Sequential edits to a 72-residue minibinder against a DUF5103 domain-containing protein

The target is a DUF5103 domain-containing protein from a Bacteroidales bacterium; the chain used may be one domain of it.

Target sequence: MRNTVILILLLSLLSCDKEVYHNIPKNEKPLLKNNDTVAFMERESNVLDSFLINRTDDYTVSDKRYYQEYIILSYHKIGDNYSFEKFFVQHSANTNISIEGNYFPTYGNADPVDVTVNGIEYKSVFVRHAVNFSDSIPNTVYYSHQYGIIKYTYSDGRSYELINNIE
Starting binder sequence: MSKELKYRLLSNVIPEKYAEKIVEMLGEDYNMNIGKVFPEEDTILLFIKRKDGDKYKPIRIRMKDGDVKVIN

Here is the predicted structure of the unmutated complex.
Amino acid sequence: MRNTVILILLLSLLSCDKEVYHNIPKNEKPLLKNNDTVAFMERESNVLDSFLINRTDDYTVSDKRYYQEYIILSYHKIGDNYSFEKFFVQHSANTNISIEGNYFPTYGNADPVDVTVNGIEYKSVFVRHAVNFSDSIPNTVYYSHQYGIIKYTYSDGRSYELINNIE
Amino acid sequence: MSKELKYRLLSNVIPEKYAEKIVEMLGEDYNMNIGKVFPEEDTILLFIKRKDGDKYKPIRIRMKDGDVKVIN
């Protein structure tokens, strides 16, 4: 009896000391790889916007025991020497998106929707709206965990749609 | 990424006095994006990358008593 209680207490102490990992579910991880190229076309003008993907998979650590997995997708416009990415997508427990310094806060109760973009049906798409409106930057992005950004629109009605799906 | 843009991003989510100090700490050599604000811990998580670097890395900054301190 006493030895069993001591063993239970020792097992409890071991459990309290264990590292905790909060991983991204497999179905929430993107198919986009580092150095992939993605392209978008504006629906009416056929203007092309092409990007090189920078992907980082890692963990944040808090108090050296709590590890939170995160994935960053940075979209760097091809042919642009500006050092700031056009899109920054950070996914962990939530998804945060920044477009040229405009922060799109996570909306916890917003359900994803199914949308058709460039003739392709995408499931479970998150629609994010900019906090501040400007004619010079997108005000809405359509984000898929698997495919990344699939569409972005401007307040003046310009609509850029993904044209090259990854395999 | 300019100091002015960093300041505008930060001042939307934290007090201006802390935004100023964080911008001075990062200077112009880093790009910066906001990860999460933890108001009850007086802490902000940022993702930073040197302009010539490959990867964003997380940093946590404590904002307390008029000062800022990296805590990881």
């Amino acid at each position: 009896m006493r030895n069993t209680v001591i063993l239970i207490l020792l097992l409890s102490l071991l459990s309290c000391d264990k590292e905790v990992y909060h991983n991204i579910p497999k179905n929430e991880k993107p198919l986009l790889k580092n150095n992939d190229t993605v392209a978008f076309m504006e629906r009416e003008s056929n203007v092309l916007d092409s990007f090189l993907i920078n992907r980082t998979d890692d963990y944040t650590v808090s108090d050296k025991r709590y590890y939170q997995e995160y994935i960053i997708l940075s979209y760097h416009k091809i042919g642009d020497n500006y050092s700031f990415e056009k899109f920054f997508v950070q996914h962990s427990a939530n998804t945060n998106i920044s477009i040229e310094g405009n922060y799109f806060p996570t909306y916890g109760n917003a359900d994803p929707v199914d949308v058709t973009v460039n003739g392709i049906e995408y499931k479970s798409v998150f629609v994010r709206h900019a906090v501040n409106f400007s004619d010079s930057i997108p005000n809405t992005v359509y984000y898929s965990h698997q495919y990344g950004i699939i569409k972005y629109t401007y307040s003046d009605g310009r609509s850029y749609e993904l044209i090259n799906n990854i395999e | 990424m300019s100091k002015e843009l960093k300041y505008r991003l930060l001042s939307n989510v934290i007090p201006e006095k802390y935004a100023e100090k964080i911008v001075e700490m990062l200077g112009e050599d880093y790009n910066m994006n906001i990860g999460k604000v933890f108001p009850e811990e007086d802490t902000i998580l940022l993702f930073i990358k040197r302009k010539d670097g490959d990867k964003y890395k997380p940093i946590r900054i404590r904002m307390k008593d008029g000062d800022v301190k990296v805590i990881n």

The site is a face of target strands edged by loops. Y70, I72 and F88 give it a greasy, aromatic middle, with the acidic E85 close by. F84 and G101 lie in loops, and N96, S98, N102 and Y103 add a more polar strand region. In the starting design, the binder's first helix places M1 and L5 against F84 and L9 against G101. Its first strand brings N31, N33 and G35 to the site, F47 on the second strand covers the aromatic middle, and the loop around Y56 reaches E85 and F88.

Both the complexes and the rankings described here are computed from models of binder and target together; nothing has been measured. Each trial edits the parent, meaning the best design so far, and its edits are carried forward only if the result outranks that parent.

1. Trial 1 combines L5M/F47K. The pair ranks worse, and the parent stays as it is. In the parent, L5 on the first helix rests on the target's F84, while F47 on the second strand covers Y70, I72, F88 and Q90. The model of the variant does not settle into a trustworthy position, so its new contacts cannot be read. A charged lysine probably suits that greasy patch poorly, but the trial does not separate the two edits.

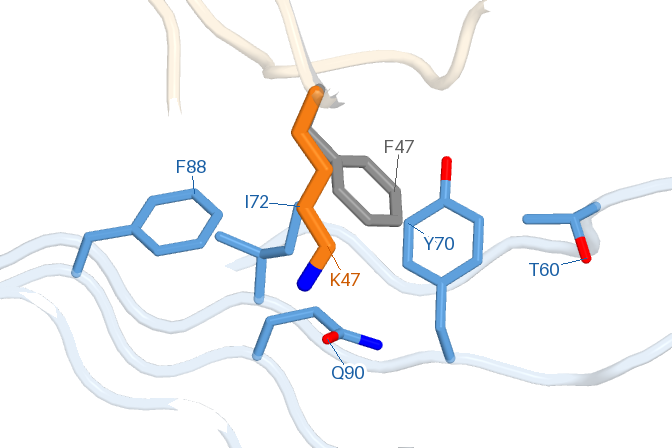
Close-up of F47K laid onto the earlier design's pose, with the old side chain gray, the new one orange and target residues T60, Y70, I72, F88 and Q90 blue. In every panel, a dashed line is a polar contact in that particular model; the text counts only contacts that most of the models share.

2. Trial 2 combines K36G/Y56W. It ranks better than the parent, and both edits are carried forward. K36, on the first strand, has no steady contact with the target, and G36 only grazes Y103. In the loop, Y56 hydrogen-bonds E85 and lies against E85 and F88; W56 gives up that hydrogen bond but adds I72 to the surface it covers. N31 also loses its contact with F84. The larger aromatic ring may suit the I72 and F88 surface, though the gain belongs to the pair.

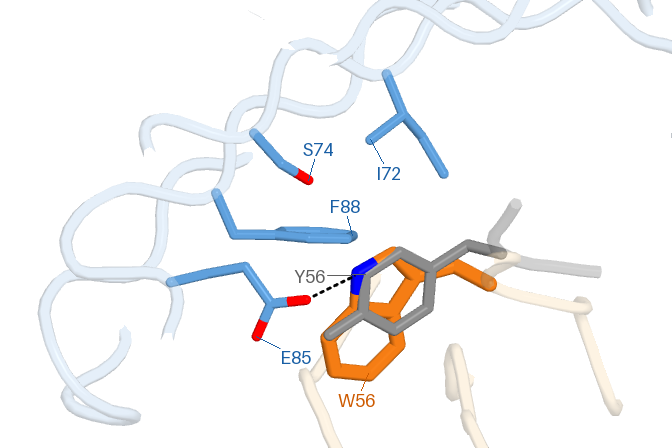
Close-up of Y56W with target residues I72, S74, E85 and F88.

3. Trial 3 tests K49H alone. It is predicted to be strongly harmful, ranking far worse, so K49 stays. This second-strand lysine forms a salt bridge with the target's E85 in the parent. The variant yields no dependable placement on the target. Histidine is shorter and mostly uncharged at neutral pH, so a weakened pairing with E85 is a likely reason.

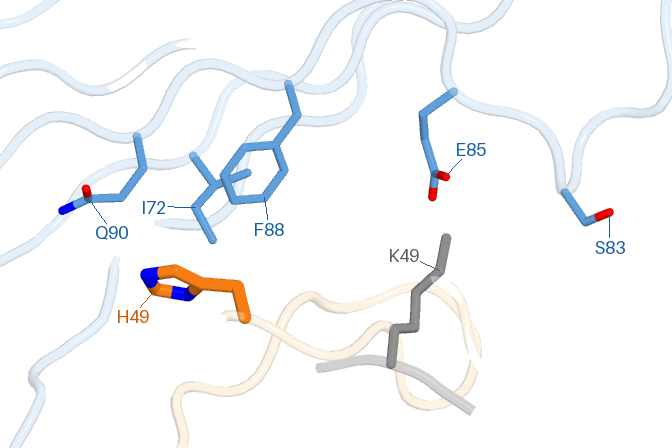
Close-up of K49H laid onto the earlier design's pose, with target residues I72, S83, E85, F88 and Q90.

4. Trial 4 combines N12Y/V13I, neighbors on the first helix. Predicted affinity decreases sharply, and the parent is kept. Before the edits, N12 lightly meets N132 and V13 lightly meets Y103. Afterwards the modelled complex is too uncertain to assign contacts. Exchanging a small amide for a bulky ring beside the polar N132 may be part of the problem, but V13I could contribute too.

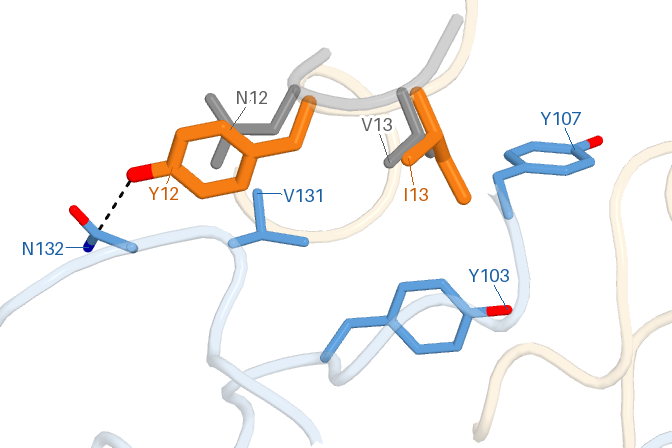
Close-up of N12Y/V13I with target residues Y103, Y107, V131 and N132.

5. Trial 5 combines G35N/R60F. The design ranks far worse, and neither edit is kept. In the parent, the backbone of G35 on the first strand hydrogen-bonds N96. R60, on the third strand, hydrogen-bonds T60 and the backbone of V61, and lies along S62. No reliable arrangement emerges for the variant. Phenylalanine cannot replace arginine's side-chain hydrogen bonds, which probably matters, although the share owed to G35N is unknown.

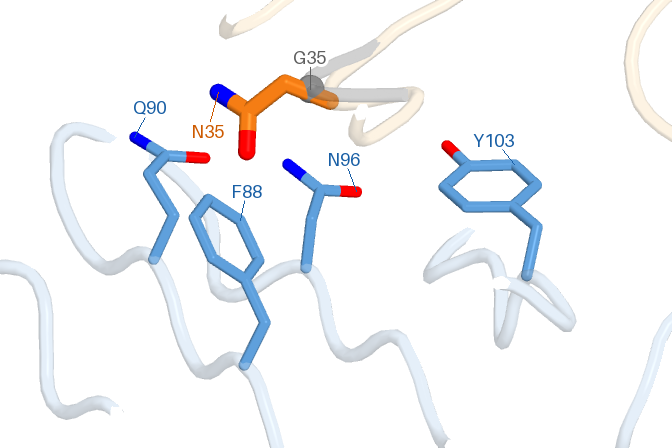
Close-up of G35N laid onto the earlier design's pose, with target residues F88, Q90, N96 and Y103.

6. Trial 6 tests N12V alone. This single edit is expected to hurt badly: it ranks far worse, and N12 remains. The parent's asparagine makes only a light contact with N132, and the variant's position on the target cannot be modelled with confidence. Valine is close to asparagine in size but has no polar group, so lost polarity is a plausible cause. So light a contact does not by itself account for so large a drop.

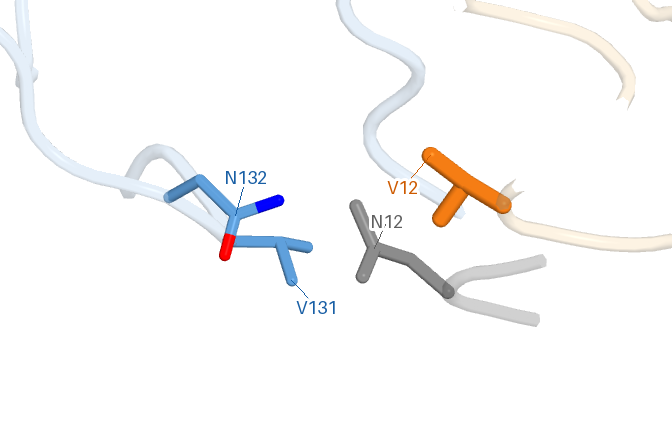
Close-up of N12V with target residues V131 and N132.

7. Trial 7 combines G36S/K51Y. The pair is predicted to be harmless, ranking about level with the parent, which is retained. On the first strand, G36 just brushes Y103, whereas S36 hydrogen-bonds N96. Position 51, in a loop, has no steady target contact as either lysine or tyrosine. W56 also gains a hydrogen bond to S74. The added hydrogen bonds bring no predicted advantage, and the contacts do not show why.

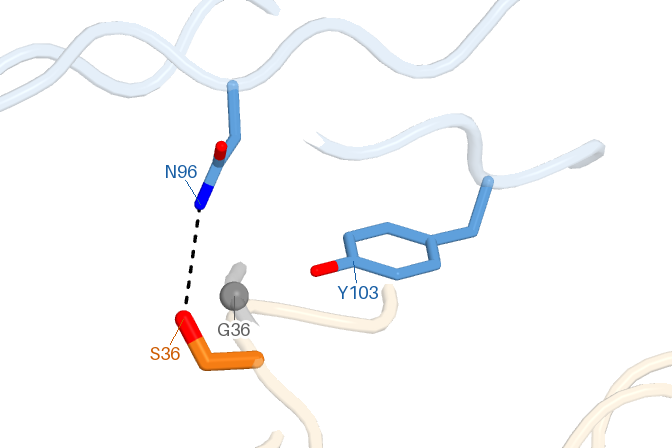
Close-up of G36S with target residues N96 and Y103.

8. Trial 8 combines I34V/W56R. It ranks far worse, so I34 and W56 are kept. In the parent, I34 on the first strand rests on Y103, and W56 covers I72, E85 and F88. The edited complex has no trustworthy pose to compare. Arginine could in principle pair with the acidic E85, but it lacks the aromatic surface that tryptophan offers I72 and F88, a likely cost. The effect of trimming I34 to valine is not isolated.

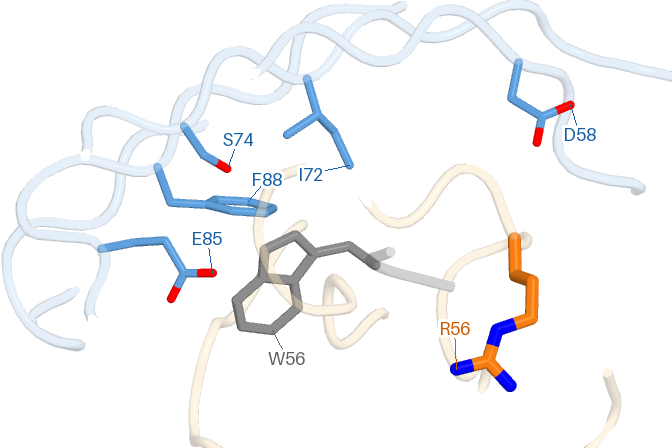
Close-up of W56R laid onto the earlier design's pose, with target residues D58, I72, S74, E85 and F88.

9. Trial 9 combines V13I/G35Y. Predicted affinity falls by a large margin, and the parent stands. V13 touches Y103 lightly, and G35 hydrogen-bonds N96 through its backbone. Neither contact can be followed into the variant, whose placement is uncertain. Glycine has no side chain, so a tyrosine here probably crowds the strand against the target. V13I has now appeared in two trials, each time with a partner, so its own effect remains open.

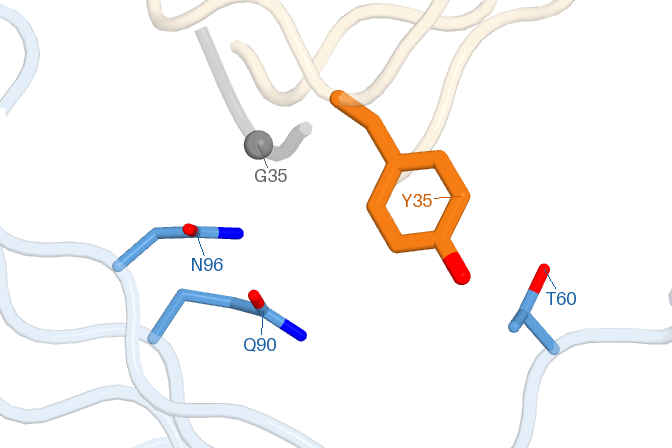
Close-up of G35Y with target residues T60, Q90 and N96.

10. Trial 10 combines N12Q/G53E. The pair is predicted to be helpful, ranks better, and becomes the new parent. N12 makes only a slight contact with N132. Q12 hydrogen-bonds N102 and the backbone of Y103, and rests on V131. E53, like G53 before it, sits in a loop without steady target contact. Elsewhere, L9 reaches Y103, N31 hydrogen-bonds E85, and F47 extends onto T60. Glutamine keeps the amide on a longer side chain, which may explain its extra reach; any contribution from G53E is not separated.

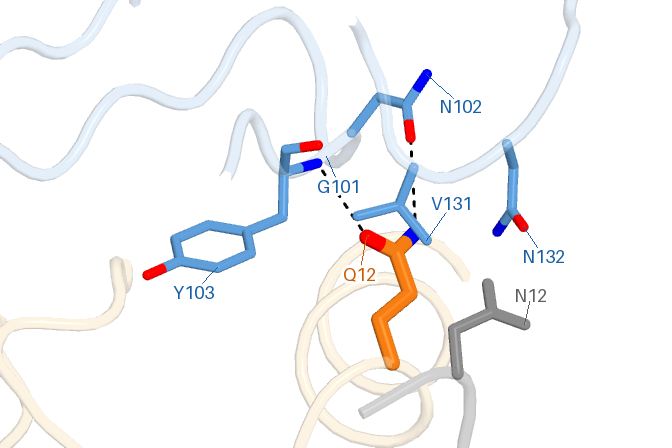
Close-up of N12Q with target residues G101, N102, Y103, V131 and N132.

11. Trial 11 tests Q12M alone. The edit ranks far worse, and Q12 stays. Methionine meets N102 and N132 only in passing, in place of glutamine's two hydrogen bonds and its contact with V131. P58 gains a contact with Y70, but N31 loses its hydrogen bond to E85, F47 leaves T60 and W56 leaves S74. Methionine is similar in length but lacks the amide, so lost hydrogen bonding is the likely reason.

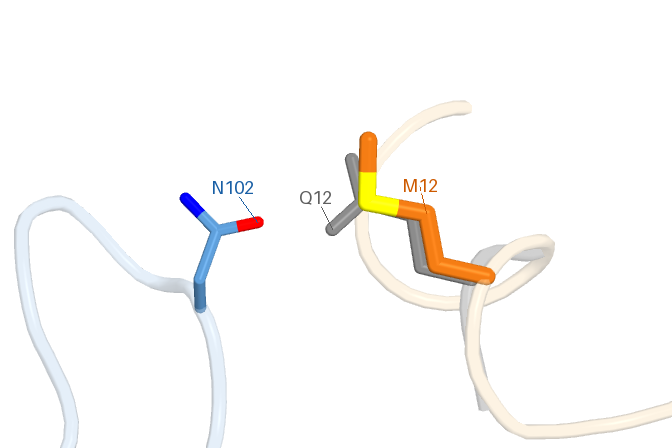
Close-up of Q12M, with the old binder laid onto the new pose and target residue N102.

12. Trial 12 combines D54L/K55W, two loop neighbors. It is expected to hurt severely, ranks far worse, and leaves the parent unchanged. The backbone of D54 hydrogen-bonds the target's N54, while K55 lies against T56 and forms a salt bridge with D58. The variant's pose is too doubtful to show what replaces them. Tryptophan has no charge to offer D58, which probably counts against K55W, but D54L may also contribute.

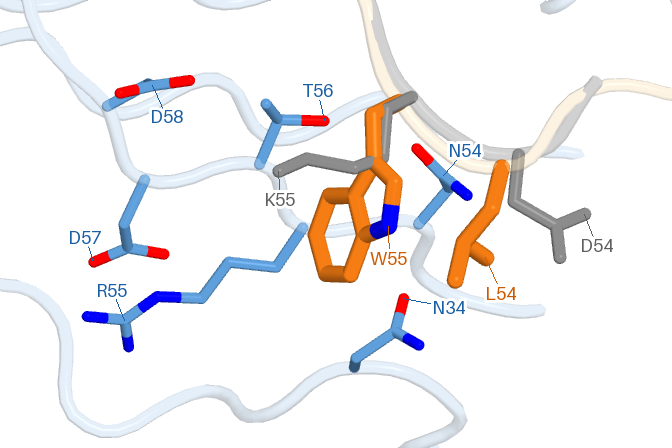
Close-up of K55W/D54L laid onto the earlier design's pose, with target residues N34, N54, R55, T56, D57 and D58.

13. Trial 13 tests Q12E alone. Predicted affinity drops steeply, and glutamine is kept. E12 hydrogen-bonds N132 but loses N102, the backbone of Y103 and V131. The binder shifts on the target: L9 and V13 both leave Y103, and N31 no longer hydrogen-bonds E85. Glutamate is nearly the same size as glutamine, so its negative charge is the likelier source of trouble.

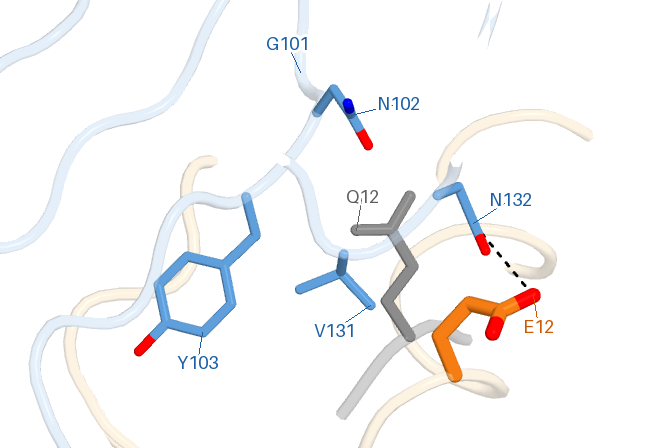
Close-up of Q12E with target residues G101, N102, Y103, V131 and N132.

14. Trial 14 tests F47N alone. This too ranks far worse, and F47 stays in the parent. Phenylalanine covers T60, Y70, I72, F88 and Q90; asparagine keeps F88 and hydrogen-bonds Q90, but loses the rest. The pose moves, and although P58 gains Y70, the helix suffers: L9 and V13 leave Y103, and Q12 loses its hydrogen bond to that residue's backbone. A small polar side chain probably cannot fill the aromatic ring's place.

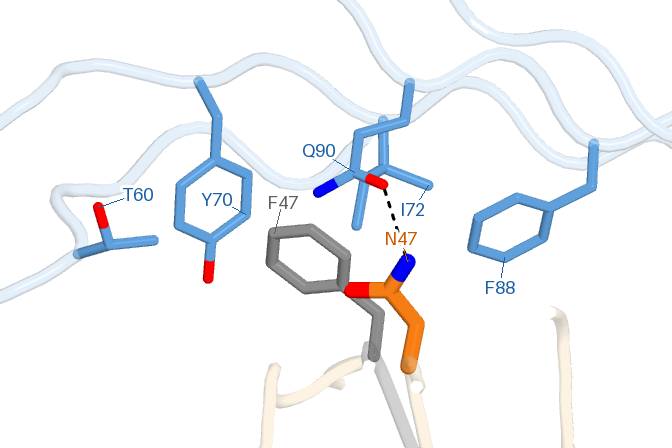
Close-up of F47N with target residues T60, Y70, I72, F88 and Q90.

15. Trial 15 tests N33L alone. It is predicted to be very harmful, ranking far worse, and N33 is retained. On the first strand, N33 hydrogen-bonds E85 and S98 and touches F88. L33 keeps F88 and adds I72 and Q90, but makes neither hydrogen bond. W56 gains T56, while L5 loses F84, F47 loses F88, and the backbone of D54 loses N54. Leucine's side chain cannot hydrogen-bond, and the extra greasy contact does not appear to compensate.

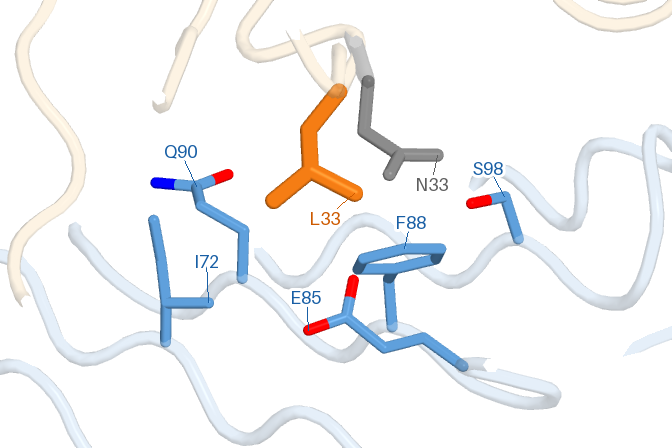
Close-up of N33L with target residues I72, E85, F88, Q90 and S98.

16. Trial 16 combines Q12N/W56Y. The design ranks worse, and both parent residues stay. N12 only skims N102, without the hydrogen bonds or V131 contact of Q12. Y56 hydrogen-bonds E85 and covers E85 and F88, but gives up W56's contacts with I72 and S74, including a hydrogen bond to S74, and its backbone hydrogen bonds to T56 and Y70. L9 moves from Y103 to N102, V13 leaves Y103, and N31 loses E85. Both new side chains are smaller, which may reduce their reach, but the cost cannot be divided between them.

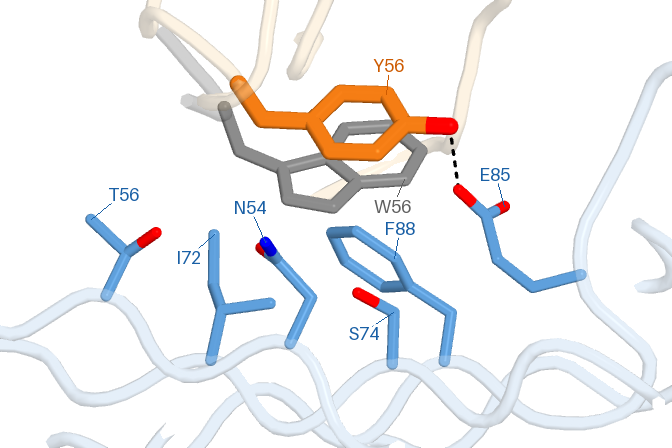
Close-up of W56Y with target residues N54, T56, I72, S74, E85 and F88.

17. Trial 17 tests M32A alone. The edit ranks better and joins the parent. Neither M32 nor A32, on the first strand, has a steady contact with the target. The only listed change is a loss, as W56 gives up its hydrogen bond and its contact with S74. The interface therefore does not explain the improvement.

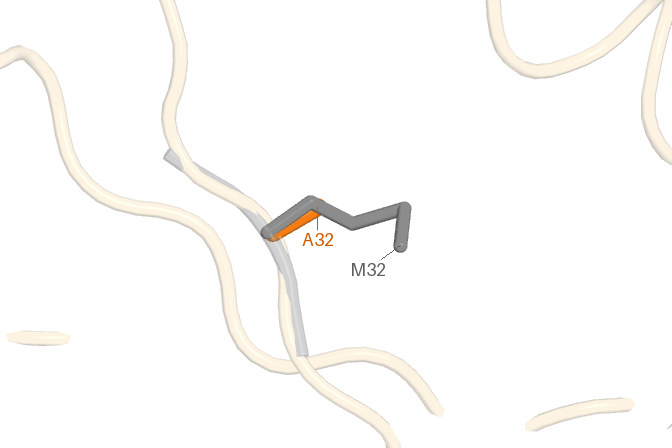
Close-up of M32A, with no target residue close enough to be drawn.

18. Trial 18 tests L5I alone. Predicted affinity increases, and the edit is carried forward. On the first helix, L5 lies against F84, E100 and G101, while I5 keeps only F84. Isoleucine is the same size as leucine and equally greasy, with a different branching shape. With fewer contacts and a better rank, the cause of the gain remains unclear.

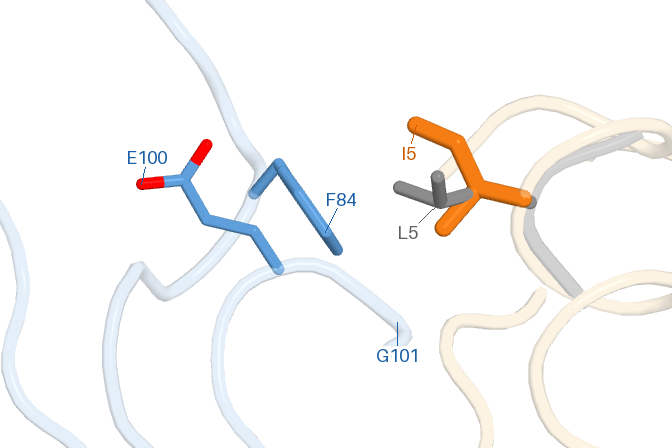
Close-up of L5I with target residues F84, E100 and G101.

The best design overall is the product of trial 18. It carries L5I/N12Q/M32A/K36G/G53E/Y56W, ranks far better than the starting design, and has a confidently modelled interface.

Final binder sequence: MSKEIKYRLLSQVIPEKYAEKIVEMLGEDYNANIGGVFPEEDTILLFIKRKDEDKWKPIRIRMKDGDVKVIN

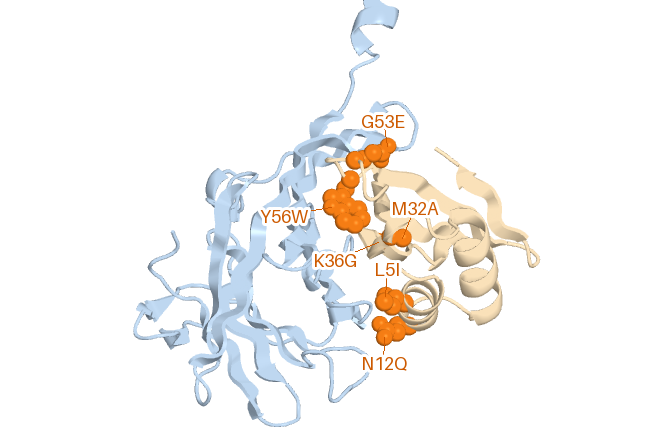
The whole final complex, with the target pale blue, the binder pale orange and the side chains that differ from the start shown as orange spheres.

The predictions favor a binder that matches this target's greasy middle and its polar edges separately. Over Y70, I72 and F88, position 47 should stay phenylalanine: asparagine alone ranks far worse, and lysine fails in a pair. Position 56 favors tryptophan over tyrosine or arginine, although every trial there includes a second edit.

Position 12 wants a neutral amide with enough length to reach N102 and the backbone of Y103. Methionine and glutamate each rank far worse than glutamine on their own, and valine ranks far worse than the original asparagine. Glutamine's advantage over asparagine is seen only in paired trials. At position 33, asparagine's hydrogen bonds to E85 and S98 appear worth more than leucine's added greasy contact.

Near F84, position 5 favors isoleucine over leucine, while methionine is tested only alongside F47K. Lysine is favored at position 49, but its salt bridge to E85 is absent from the final model's contacts, so that explanation is tentative. G35, R60, D54 and K55 are best left alone, since every trial that changes them ranks far worse, though always in pairs. Alanine at position 32 helps without touching the target, a reminder that contacts alone do not account for every predicted gain.

The things to avoid are charged or small polar side chains over the aromatic middle, greasy or acidic ones at position 12, and trading N33's hydrogen bonds for bulk.